Q: What is the target, and where does the binder sit on it?

A: It is the small subunit of acetolactate synthase 2 from Ferrimonas. The site comprises a strand edge and a neighbouring helix. All structures and binding outcomes here are computed, not measured.

Q: Here is the target sequence: MTQHTLYIEMNPSAEVMERVLRVTRHRGFTVANMQMELGNAISSMEVTVNSERPIDQLTRQLDKLIDVNTCRLATMADTQHTKAAAHG

And here is the starting minibinder, 91 residues long: PNLPPKIEREEERYLESEKKALPSIQTLTITYKDKKGNIHRLEIWKEGGKTYLKKIFDDGEKVTSELIEGVTTEELLSHIREFLRSLFRNQ

The predicted pose of the binder on its target:
Amino acid sequence: MTQHTLYIEMNPSAEVMERVLRVTRHRGFTVANMQMELGNAISSMEVTVNSERPIDQLTRQLDKLIDVNTCRLATMADTQHTKAAAHG
Amino acid sequence: PNLPPKIEREEERYLESEKKALPSIQTLTITYKDKKGNIHRLEIWKEGGKTYLKKIFDDGEKVTSELIEGVTTEELLSHIREFLRSLFRNQ
Repeated sequence: MTQHTLYIEMNPSAEVMERVLRVTRHRGFTVANMQMELGNAISSMEVTVNSERPIDQLTRQLDKLIDVNTCRLATMADTQHTKAAAHG
Repeated sequence: PNLPPKIEREEERYLESEKKALPSIQTLTITYKDKKGNIHRLEIWKEGGKTYLKKIFDDGEKVTSELIEGVTTEELLSHIREFLRSLFRNQ
């Protein structure tokens, strides 16, 4: 059982949130937390999911959704800015 | 206690799906500023084994809100869908 946080950038569309939830459930991932901000030109979503499956099985499917511009893992962003690189 | 005869299969599939995807949601927040400058926010959280849902509308003069206690998983999804569709219908 592994928890992942995804950051998703999307066009402002009511449909995309429903699609994200449907794809997530269909692929066997469980949503723990979701924060969504509908912006002026770009909307963003932070989704925390749990599963025993590899996370790329979900991210690859989310990347295919219309109106989803990017989908990335929070751990990759944290790794770029962690203590190992903080004082370069 | 009475069970509808034929609809049970559809309802069982929906319950199974909802039980896996939505009941684990701990927090959910959606914030939207419309073209008129009004702020719409939907807040969902769990406390004491219950799910709470709060709808907030701020038109710049008055803040109104509605709190719903004990929201079921199906009601939660329905509220989210209506919230989003209402906002984009007026765009």

How do they meet?

A: The binder's first strand pairs with the target's through backbone hydrogen bonds to M34, M36 and L38. Its second helix rests against target A14, M17 and E18.

Q: Binder S24, in the first helix, hydrogen-bonds to the backbone of target V31. Does the S24L candidate bind less or more avidly than the start?

A: Less avidly, by prediction. Leucine only grazes target T30 and V31, and having no hydroxyl, it loses the hydrogen bond, which probably explains the drop. The start remains the working design.

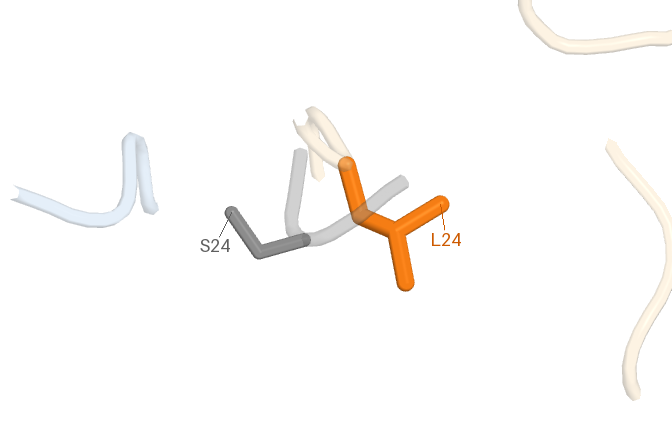
S24L, with the old side chain gray and the new one orange; target residues, blue when shown, are too distant to be drawn. Dashes in these pictures mark polar contacts in a single prediction; the text goes by what most predictions agree on, which may be fewer bonds.

Q: Binder L87, in the second helix, just reaches target L38. Will the target be bound less tightly after L87F?

A: No, the prediction is far tighter binding. The phenylalanine lies against target L38 and G39, so the larger ring plausibly covers surface that leucine cannot. In the first helix, binder S17 also gains contact with target E18 and L21, and binder E18 with target M17. L87F enters the working design.

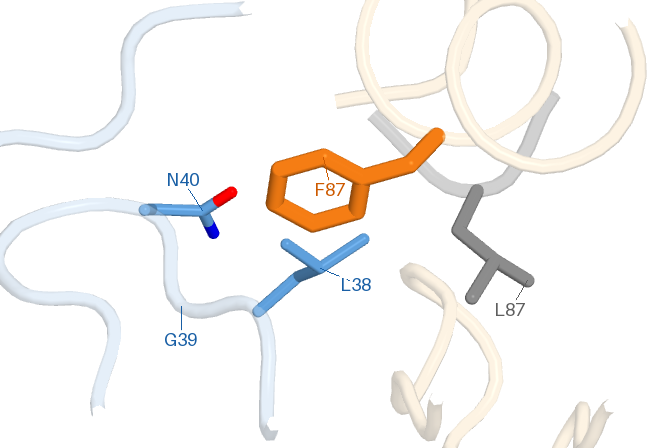
L87F beside target L38, G39 and N40.

Q: Binder Y14, in the first helix, rests on target E15, and binder F88, in the second, on target P12, S13 and A14. How do you rate Y14R together with F88L?

A: Most likely harmful, as modelled, so neither is kept. R14 forms a salt bridge with target E15, but L88 merely brushes A14, and binder S17 loses contacts with target E18, L21 and R25. Lost aromatic packing may outweigh the new charge pair, though neither substitution can be blamed alone.

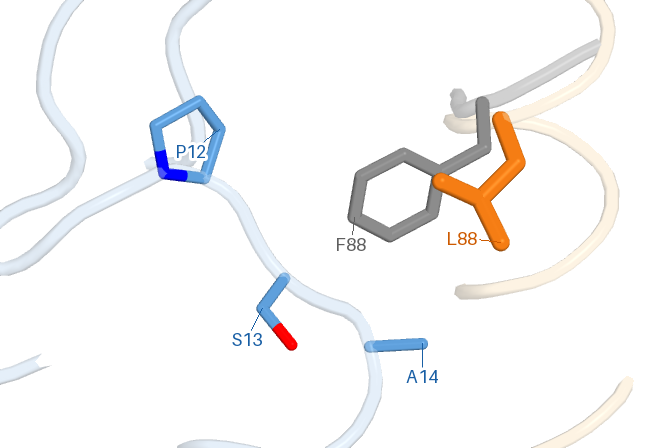
F88L beside target P12, S13 and A14.

Q: With binder Y14 still against target E15, is binding lower or higher after Y14F?

A: Neither; it is predicted to be essentially the same. The ring now meets target M17, E18, L21 and M36. That packing may be offset as binder E10 nears the like-charged target E15 and binder S17 loses target R22 and R25. The working design is unchanged.

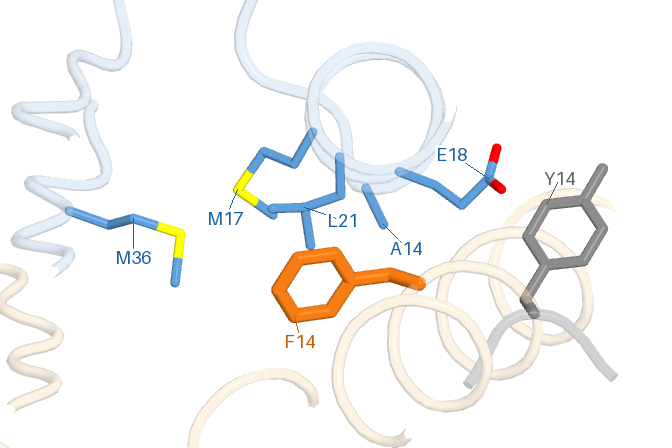
Y14F among target A14, M17, E18, L21 and M36.

Q: Binder E18, in the first helix, touches target M17, L21 and the target's own E18. Would E18D make it a poorer binder?

A: Yes, a poorer one is expected, and the substitution is dropped. The shorter aspartate loses the packing yet stays near target E18, so it probably retains the repulsion without the compensation. Binder S17 also loses its packing against target L21 and R22.

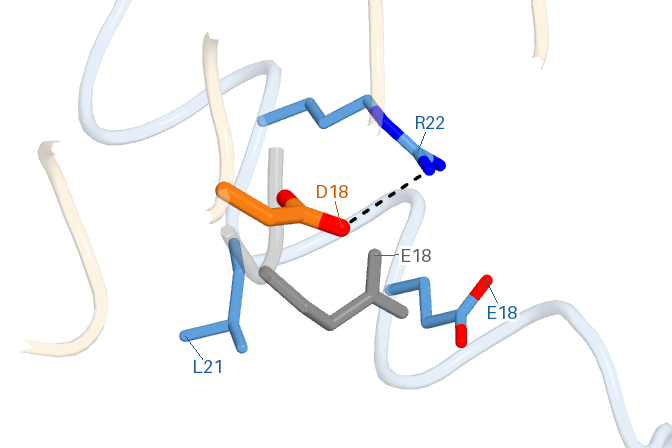
E18D near target E18, L21 and R22.

Q: Binder E16, in the same helix, has only a glancing contact with target E18. How does E16N alter the interaction?

A: It leaves the computed interaction about the same. Asparagine has no lasting target contact, suggesting a peripheral position, although neighbouring contacts rearrange. It is not carried forward.

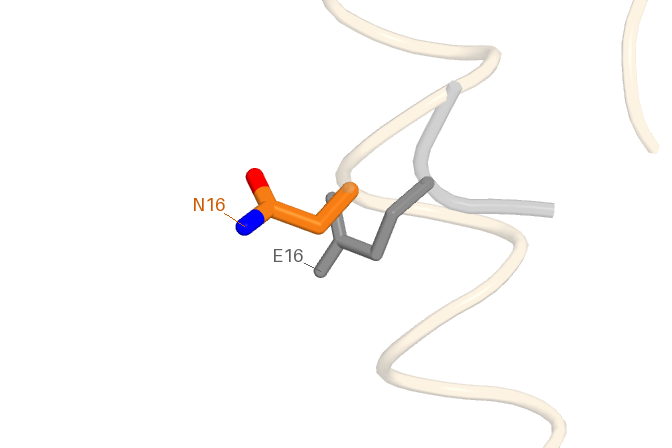
E16N, with no target residue near enough to draw.

Q: Binder Y32, in the first strand, leans on target L38. Does the Y32V candidate bind less or more avidly than the working design?

A: Less avidly, the prediction says, so tyrosine stays. Valine still meets L38, while binder L28 gains target M17 and binder S17 loses a hydrogen bond to target R25. The ring may cover L38 better, but the contacts do not clearly explain the loss.

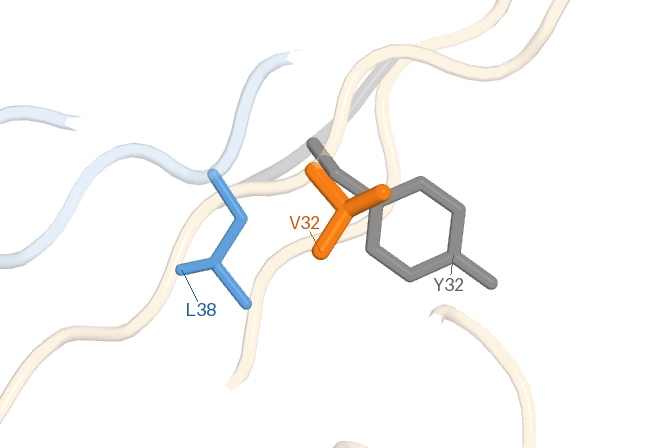
Y32V beside target L38.

Q: Back at binder E18, against target M17, E18 and L21, will the target be bound less tightly after E18L?

A: No, more tightly, as modelled. Leucine sits against target M17 and removes the close pairing of negative charges that both glutamate and aspartate make, a likely reason for the gain. The binder also shifts, bringing its E10 onto target S13 and A14 while its S17 loses contacts. E18L joins the working design.

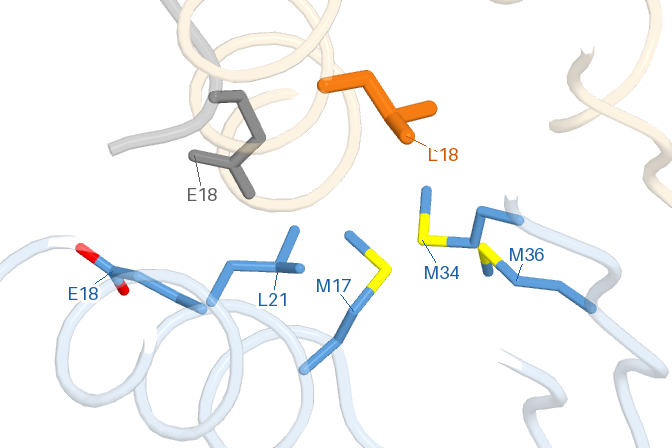
E18L among target M17, E18, L21, M34 and M36.

Q: Binder E47, in the second strand, skims target H87. How would you rate E47S?

A: Most likely neutral, going by the prediction. Serine makes no consistent target contact, so the old touch seems dispensable. Binder I30 gains packing against target M36, but the substitution is not kept.

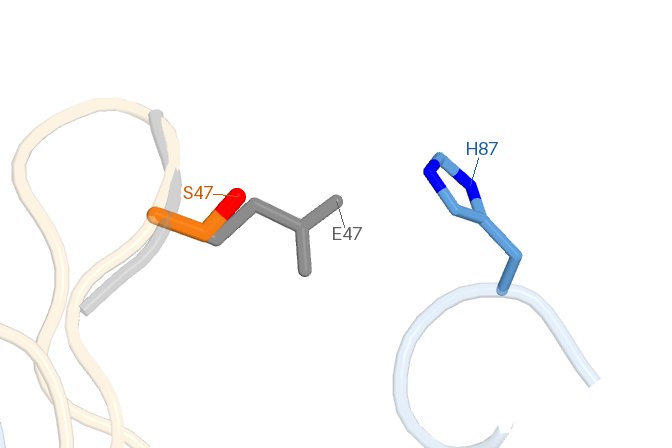
E47S near target H87.

Q: In the first helix, binder E11 has no stable target contact, while binder Y14 now lies against target A14, M17, M36 and L38. Is binding lower or higher after E11I with Y14F?

A: Higher, by prediction, and both enter the working design. I11 lightly touches target A14, and F14 settles against M17, E18, L21 and M36. Binder S17 regains its hydrogen bond to target E18, while binder E10 loses one to target A14 and binder R13 loses a salt bridge to target E15. A more hydrophobic helix face may suit this patch. Y14F alone is neutral before E18L, but that is a different background, so the credit cannot be divided.

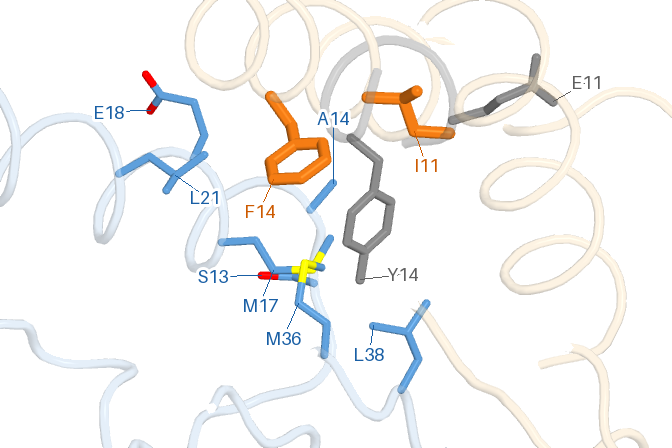
E11I and Y14F with target S13, A14, M17, E18, L21, M36 and L38.

Q: Binder K33, in the first strand, grazes target L38. Suppose K33I were present. Would the binder be poorer?

A: No, it is expected to be about as good. Isoleucine also hardly reaches L38, so its hydrophobic surface probably goes unused. Lysine stays.

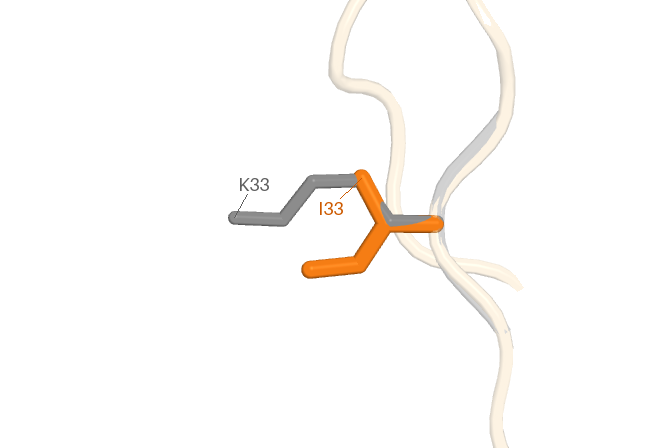
K33I, with no target residue within drawing distance.

Q: Binder Q26, in the loop before that strand, shares a backbone hydrogen bond with target A32. What does Q26D do to the interaction?

A: It leaves the modelled binding essentially unaltered. The bond persists, as one would expect when only backbone atoms make it. The working design keeps glutamine.

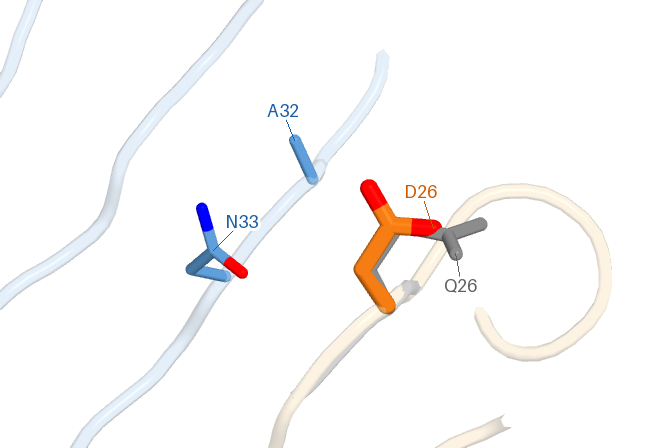
Q26D beside target A32 and N33.

Q: In the first strand, binder I30 rests on target M36 and L38, and binder T31 pairs with their backbones. Does a candidate with I30T and T31R bind less or more avidly?

A: About equally avidly, as computed. T30 keeps M36 but loses L38, while R31 preserves the pairing and adds packing and a salt bridge with target E37. A loss and a gain may cancel, or both may be small. Neither substitution is retained.

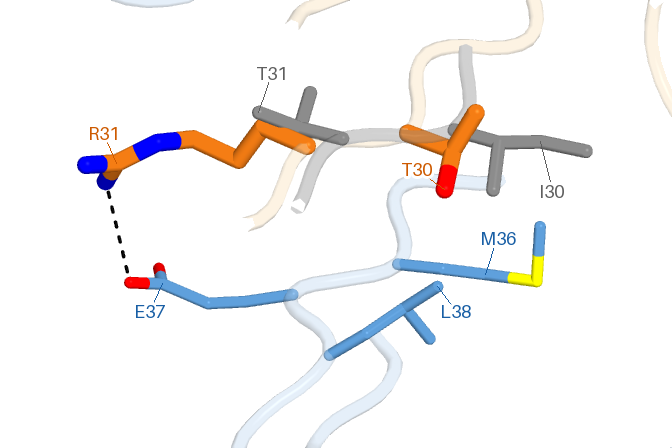
I30T and T31R along target M36, E37 and L38.

Q: Binder V71 lies in a loop, without persistent target contact. Will binding be less tight after V71P?

A: No, about equally tight is the prediction. Proline also stays off the target. Binder Q91 gains contact with target N40, and binder I25 loses its backbone bond to target V31, with no evident net effect. Valine stays.

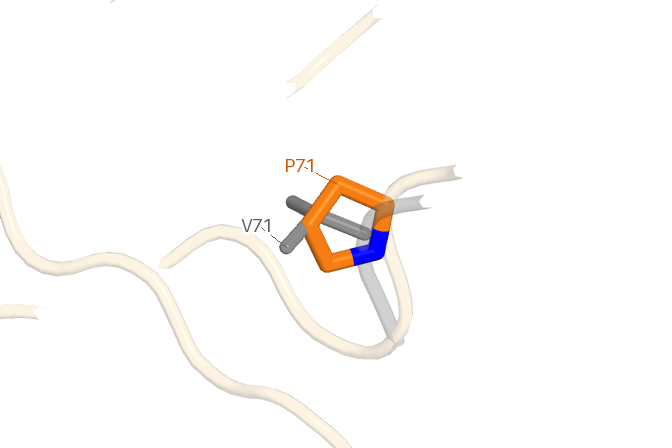
V71P, with no target residue close enough to show.

Q: Binder K20, in the first helix, lies against target R25, which is also positive. How does K20T rate?

A: Most likely neutral for predicted binding. Threonine still touches R25 without the like charge, so that repulsion seems to cost little, perhaps because water screens it. The substitution is not adopted.

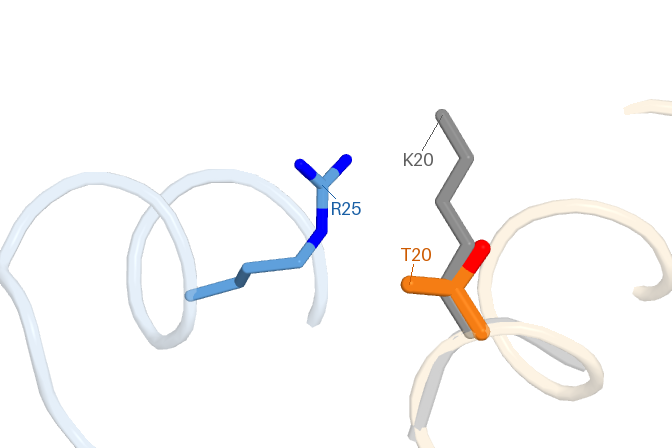
K20T beside target R25.

Q: Binder I25, in the loop after that helix, meets target V31 through both packing and a backbone hydrogen bond. How does I25M alter the interaction?

A: Its predicted strength is about unchanged. Methionine keeps both contacts, suggesting that either hydrophobic side chain serves. New hydrogen bonds from binder T27 to target A32 and binder Q91 to target N40 bring no clear advantage, and isoleucine stays.

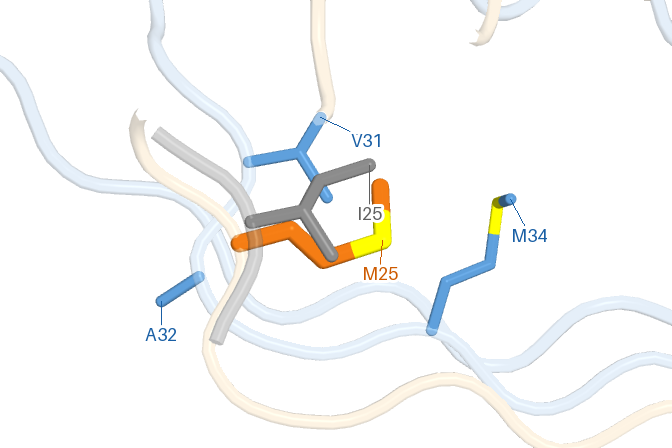
I25M near target V31, A32 and M34.

Q: Which design is best overall?

A: The one carrying E11I, Y14F, E18L and L87F. It is predicted to bind far better than the start, with a confidently modelled interface. Its sequence is: PNLPPKIEREIERFLESLKKALPSIQTLTITYKDKKGNIHRLEIWKEGGKTYLKKIFDDGEKVTSELIEGVTTEELLSHIREFLRSFFRNQ

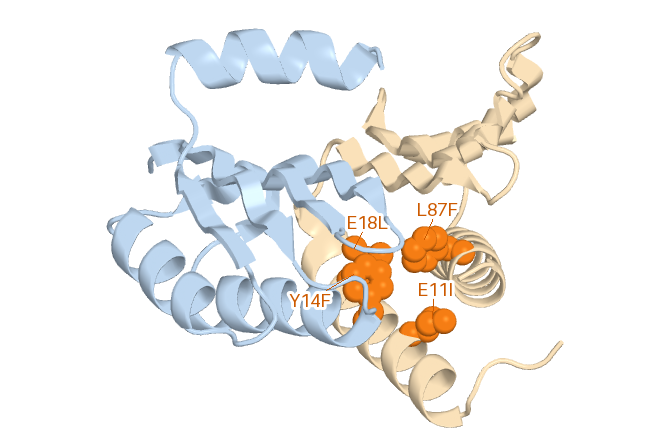
The final complex, with the target pale blue, the binder pale orange and the substituted side chains as orange spheres.

Q: What does this target want from a binder?

A: The predictions favor backbone pairing from binder positions 25 to 31 along the target's strand, with hydrophobic packing on both sides. In the first helix, they favor leucine at 18 and the I11 and F14 pair, facing the patch around target A14, M17, L21 and M36, with serine's hydrogen bond at 24. Near target L38, they favor aromatic rings at binder 32 and 87, and probably another at 88 against target S13 and A14.

They argue against an acid at binder 18, leucine at 24 and smaller aliphatic replacements for those rings. Peripheral substitutions make little predicted difference, and neither candidate that adds a salt bridge comes out ahead.